Scientist: The target is a bacterial ParA family protein: MAIVVGFISEKGGVGKTTACYHIAVALRRYHAKRVLVVDTDYQRGGITCRLRDDLLEDFRKGRLQGCTLFDQFQLLYSGQTPDMKVDLLDTSEQVKLLPADPRLAQVTVEKMPSSNNIRENNKRLLAHLSLIKECLVPLTDEYDYMLIDSHPELSELMRSVVYASDYCVCRASLPVVIPRPDRCGVRARWTA

The starting design is a 64-residue minibinder: DDDDKIKIENYEDDNGRDVLKIIIKFRKDGKRRRLILIFIEGEDRVKVIDTDEDGRRRVKREPL

Predicted starting complex, target first:
Amino acid sequence: MAIVVGFISEKGGVGKTTACYHIAVALRRYHAKRVLVVDTDYQRGGITCRLRDDLLEDFRKGRLQGCTLFDQFQLLYSGQTPDMKVDLLDTSEQVKLLPADPRLAQVTVEKMPSSNNIRENNKRLLAHLSLIKECLVPLTDEYDYMLIDSHPELSELMRSVVYASDYCVCRASLPVVIPRPDRCGVRARWTA
Amino acid sequence: DDDDKIKIENYEDDNGRDVLKIIIKFRKDGKRRRLILIFIEGEDRVKVIDTDEDGRRRVKREPL
């Protein structure tokens, strides 16, 4: 069973993505652990582009190949049953990558089909919350660690990341790694 | 123990810099190992410490 670690931030920052990257690479490089990195940062493509620097333009243009997490959310929004299939990429650091998808900006429970039956609506909300976790369940025996880098915004997508995680790297005032700290007058707490 | 597999520590050092320390515990060849990553505000390297149960340490500094 893989250990799932979510990297959670309430504000934008490089620190959580940097921590996620270095933990993934250290586990793989020094101890030969099987590592999956899941990038849900739909705005920057930060860990995806760091692990696969050839993907930056494709990410920005929405030309990612294969099934991503968003394709599973889209099945939910269409009233279909998600098939939980996601396509993983090889990386130069020999960790596996489920790449960022800019369409994840569109994740919201407001797109779920609605019903007059309260119990059916609660089931649909749970299906939305649990979707990332359910996509990872078939993979949990193939990896020792799964590291999820989240978008730095309180969102329904972030809640799905937390729901999937056994451990979270986070703080109440979310950290920013700044190579030149305090330059902008905001004291960021580094916790990533 | 399962609840000790990952420990996350956040503190300020003596110079007032924020520090994030992540301790990952696992077994390799029946021995307990610890992989420790230390991120310090303002530094451009990550300190990576690999410690086995016999007290042997390897320390590396990786570009941020």

How does it sit?

Colleague: All the structures and outcomes here are model predictions, with nothing measured experimentally. The binder lays five strands across the target. Its Ile6, Ile8, Leu20 and Ile22 cover the target's strand residues Tyr167 and Val169. Its Leu35, Leu37, Phe39 and Val48 lie along the target helix spanning Thr18 to His31, with polar contacts nearby.

Scientist: Is binding predicted to get worse or better with E62K?

Colleague: Much worse, most likely. The binder's Glu62 forms a salt bridge with the target's Arg29 and a hydrogen bond to Tyr30. With lysine, no reliable pose emerges. Trading that salt bridge for like charges may be more than this design tolerates.

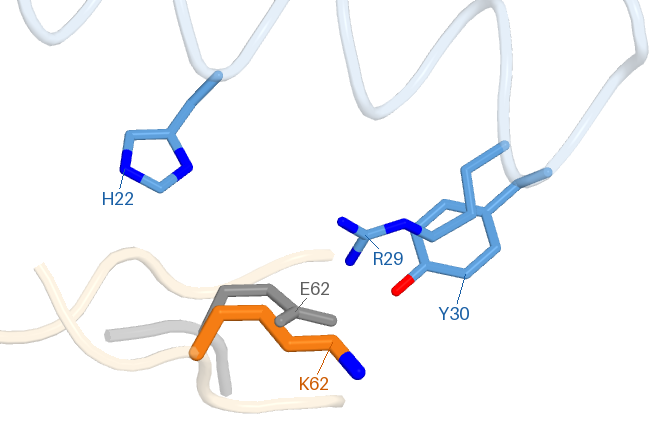
E62K on the earlier pose, with the old side chain gray, the new one orange, and target residues His22, Arg29 and Tyr30 blue. The close-ups each come from a single predicted structure, whose polar contacts are dashed; the text follows the consensus of the predictions, so the two can differ.

Scientist: Should N10F be avoided?

Colleague: Yes, predicted binding drops sharply. The binder's Asn10 rests against the target's Arg171 and Thr191, while the phenylalanine variant cannot be placed with confidence. A nonpolar ring may suit those polar neighbors poorly.

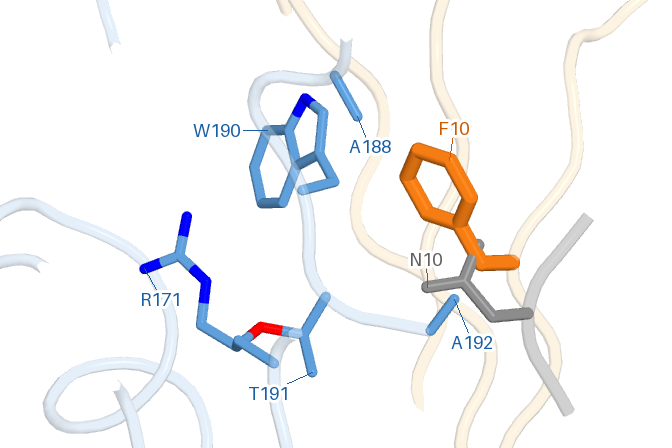
N10F near target Arg171, Trp190 and Thr191.

Scientist: Would the binder bind better or worse after K5L?

Colleague: Far worse, by the prediction. The binder's Lys5 lies against the target's Ile3, whereas leucine meets His31 in a different pose. Lysine's charged tip might help favor the original arrangement.

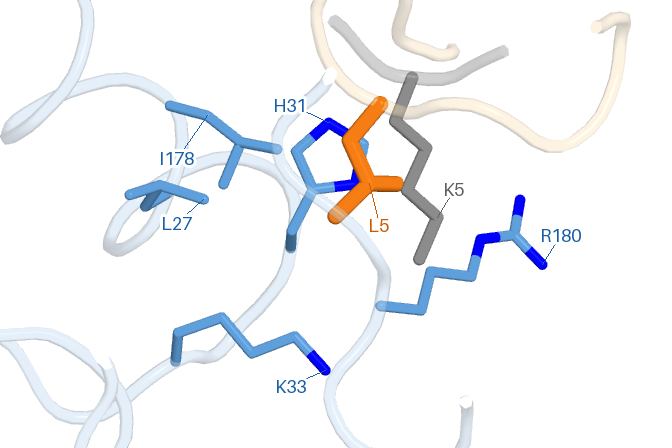
K5L near target Leu27, His31 and Lys33, with the old binder laid onto the new pose.

Scientist: Tighter or looser binding after I8L?

Colleague: Much looser, as modelled. Both side chains touch the target's Val169, but the pose shifts. The binder's Ile22 loses Val169 and its Leu37 loses Ala26, while its Ile24 picks up Ile23. Moving a branch along the side chain seems enough to disturb the surrounding fit.

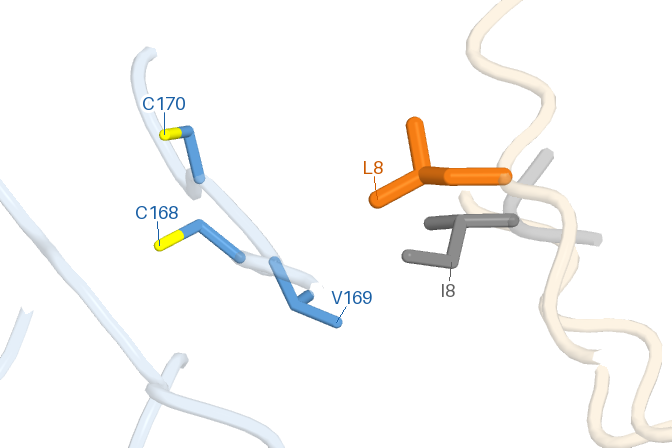
I8L near target Cys168, Val169 and Cys170.

Scientist: Does L20I make binding worse or better?

Colleague: The prediction is far worse. The binder's Leu20 also sits on the target's Val169, and isoleucine leaves the pose uncertain. These residues are isomers, so shape probably matters here as well as hydrophobicity.

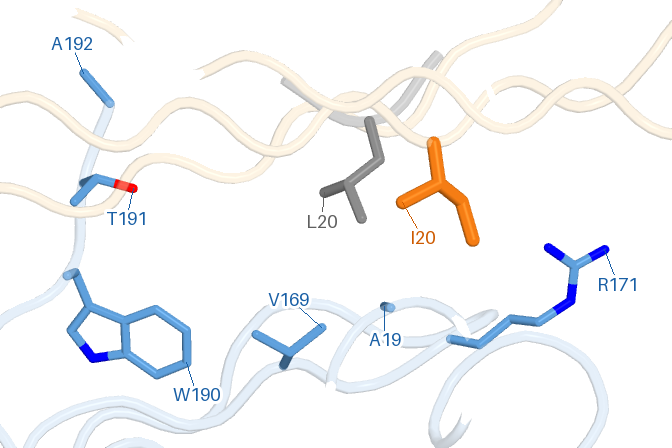
L20I near target Ala19, Val169 and Arg171.

Scientist: Is L35V a mutation to avoid?

Colleague: Yes, computed binding falls steeply. The binder's Leu35 spans the target's Ala26, Leu27 and His31. Valine gives no dependable pose, perhaps because it is too short to cover that patch.

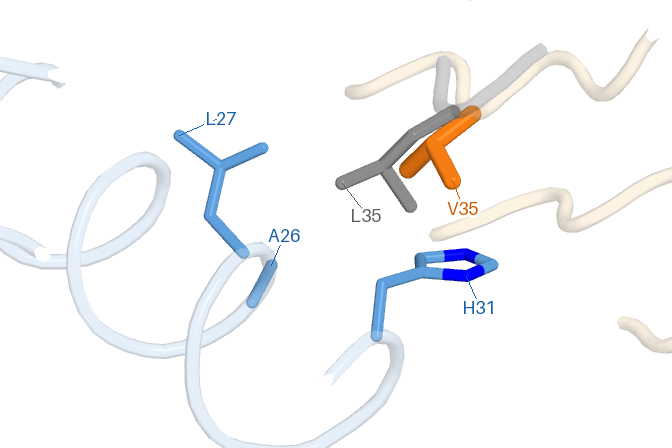
L35V on the earlier pose, near target Ala26, Leu27 and His31.

Scientist: Would it bind better or worse after V48I?

Colleague: Better, the model suggests, so this becomes the best design so far. Valine and isoleucine both lean on the target's Tyr30, although the binder's Leu37 now loses Ala26. The extra carbon may cover the tyrosine ring more fully while keeping the branching that suits a strand.

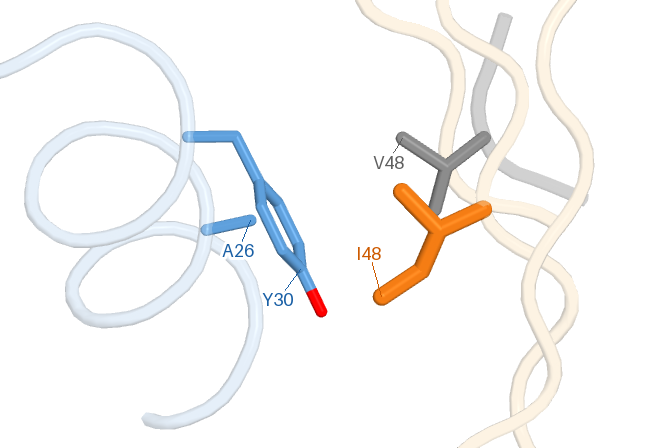
V48I near target Ala26 and Tyr30.

Scientist: Carrying V48I forward, tighter or looser after R33H?

Colleague: Neither, really, in the prediction. At binder position 33, arginine and histidine both only graze the target's His31, so there seems little to gain or lose. Arg33 stays.

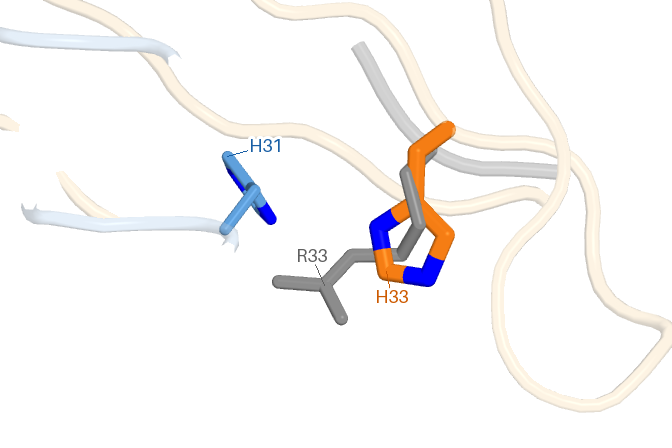
R33H near target His31.

Scientist: Does binding get worse or better with I48A?

Colleague: Much worse is the expectation. The binder's Ile48 rests on the target's Tyr30, and alanine yields no trustworthy pose. With isoleucine ahead of valine and alanine far behind, this position appears to need enough nonpolar bulk to reach the ring.

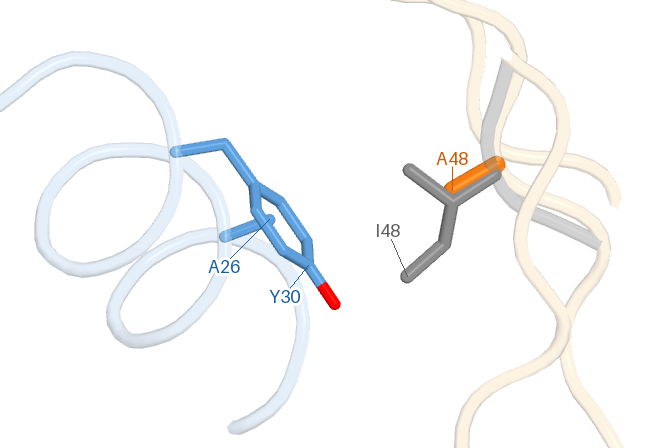
I48A on the earlier pose, near target Ala26 and Tyr30.

Scientist: Should I6A be avoided?

Colleague: Yes, modelled binding drops a long way. In the best design so far, the binder's Ile6 contacts the target's Tyr145 and Tyr167. With alanine the placement is uncertain, plausibly because a methyl group offers those rings too little hydrophobic surface.

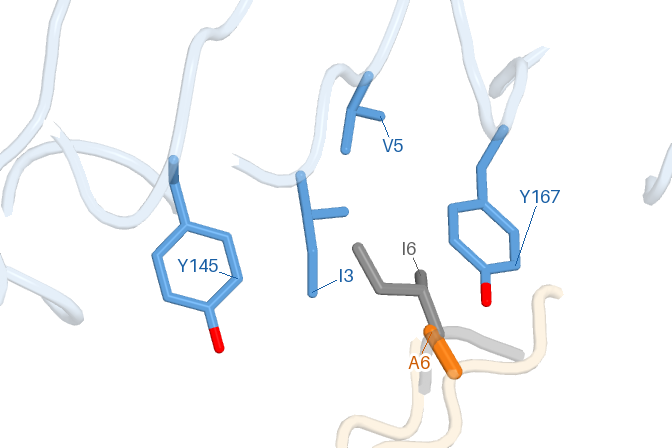
I6A on the earlier pose, near target Tyr145 and Tyr167.

Scientist: Would the binder do better or worse after D4E?

Colleague: Far worse, according to the model. The binder's loop residue Asp4 just brushes the target's Tyr167, yet glutamate leaves no convincing pose. The charge is unchanged, and so light a contact doesn't explain the loss.

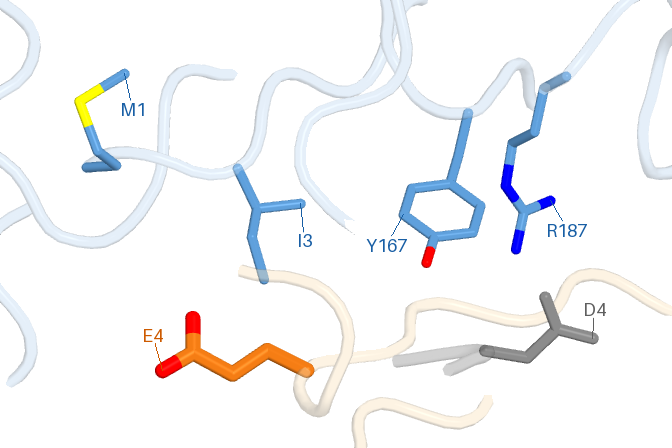
D4E on the earlier pose, near target Ile3, Tyr167 and Arg187.

Scientist: Tighter or looser after D3E?

Colleague: Neither, by the prediction. Aspartate and glutamate at this binder loop position both lack a lasting contact with the target, which may be why length makes little difference. Asp3 is kept.

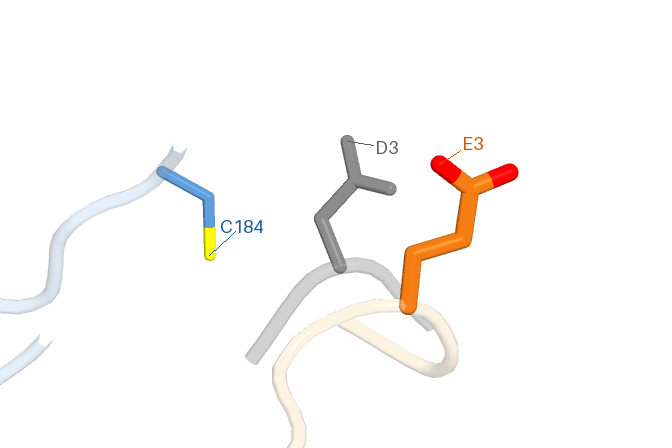
D3E with target Cys184.

Scientist: Is binding worse or better with N10V?

Colleague: Much worse, the model indicates. The binder's Asn10 now only skims the target's Cys170 and Arg171, and valine produces no settled pose. Small and large nonpolar replacements both fare badly, hinting that the polar amide matters, though these faint contacts don't show how.

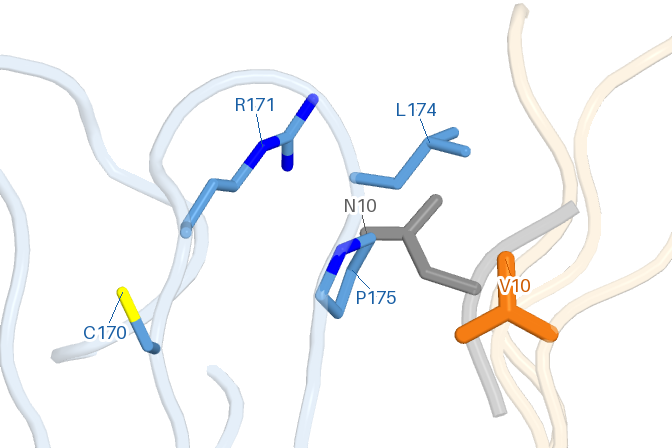
N10V near target Cys170 and Arg171.

Scientist: Should we steer clear of K5I?

Colleague: Yes, expected binding falls heavily. Here the binder's Lys5 lightly touches the target's Tyr167, while isoleucine nestles against Ile3. That hydrophobic contact doesn't account for the decline. As with leucine, losing lysine's charge or flexibility could be responsible.

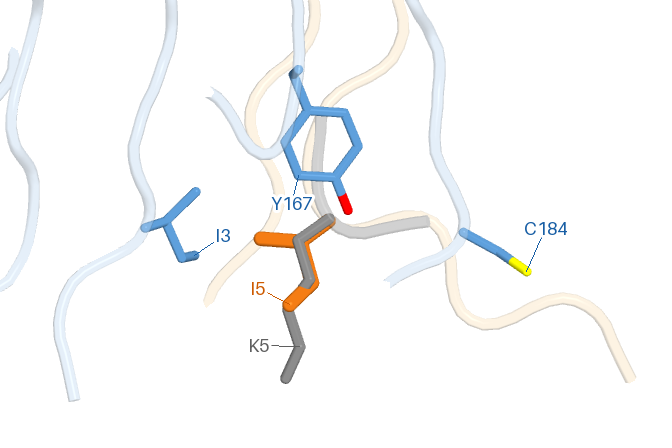
K5I near target Ile3 and Tyr167.

Scientist: Would it bind better or worse after L37F?

Colleague: Better, as computed, making this the best design so far. The binder's Leu37 touches the target's His22 and Ile23. Phenylalanine keeps Ile23 and exchanges His22 for Ala26. Alanine's small side chain probably leaves room on the helix for the broader ring.

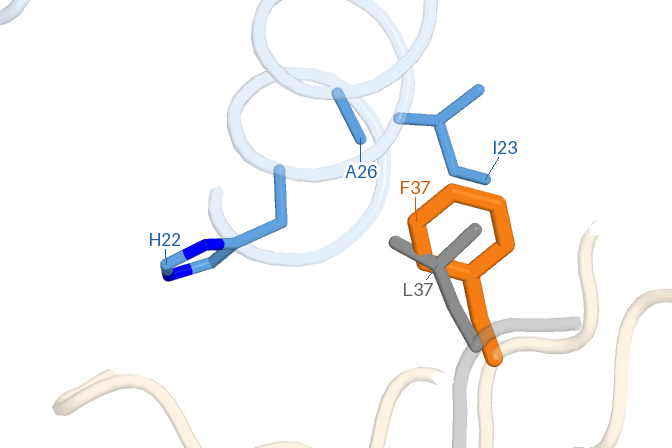
L37F near target His22, Ile23 and Ala26.

Scientist: With both V48I and L37F in place, tighter or looser after E62K?

Colleague: Neither, really; predicted binding is similar, and Glu62 stays. In this design the binder's glutamate hydrogen-bonds to the target's Tyr30 but has no salt bridge to Arg29. Lysine puts a like charge near Arg29 at no evident cost. Having no salt bridge to lose, or better packing elsewhere, may explain the contrast with the starting design.

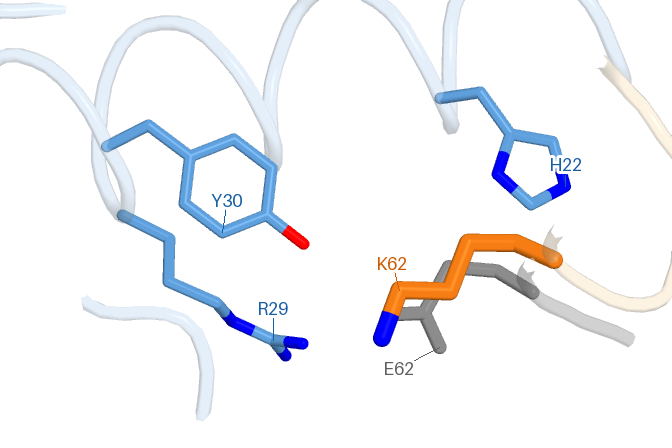
E62K near target His22, Arg29 and Tyr30.

Scientist: Does binding get worse or better with I6K?

Colleague: Far worse, the prediction says. The binder's Ile6 sits against the target's Tyr167, and with lysine the model finds no firm placement. Taken with the alanine result, this suggests a need for a side chain that is both substantial and nonpolar.

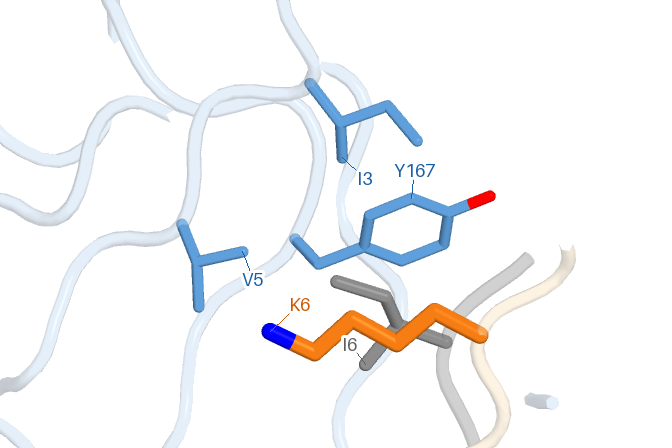
I6K near target Ile3, Val5 and Tyr167.

Scientist: Which design comes out best overall?

Colleague: The one carrying V48I and L37F, which has a confidently modelled interface and is predicted to bind better than the start: DDDDKIKIENYEDDNGRDVLKIIIKFRKDGKRRRLIFIFIEGEDRVKIIDTDEDGRRRVKREPL

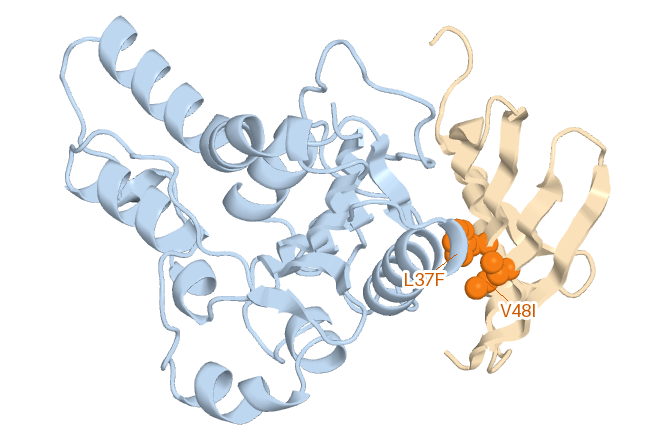
The final complex, with the target pale blue, the binder pale orange, and the side chains changed by V48I and L37F as orange spheres.

Scientist: So what does this target want from a binder?

Colleague: The predictions favor closely fitted hydrophobic side chains over two patches. On the target's strands, Tyr167 suits the binder's Ile6, and Val169 suits its Ile8 and Leu20, where even swapping isomers is costly. On the target's helix, Ile23, Ala26 and Leu27 suit the binder's Phe37 and Leu35. Isoleucine is also preferred at binder position 48, although its Tyr30 contact is not evident in the final model.

The binder's Ile22, Ile24, Phe26 and Phe39 extend the packing, and its Asp18, Asp50 and Glu62 make polar contacts with the target's Arg171, His31 and Tyr30, respectively. Of those, only position 62 is tested, and its tolerance of lysine depends on the rest of the design.

Binder positions 3 and 33 accept the substitutions tried. The predictions argue against shrinking positions 6, 35 or 48, putting lysine at 6, lengthening Asp4, or making Lys5 or Asn10 nonpolar.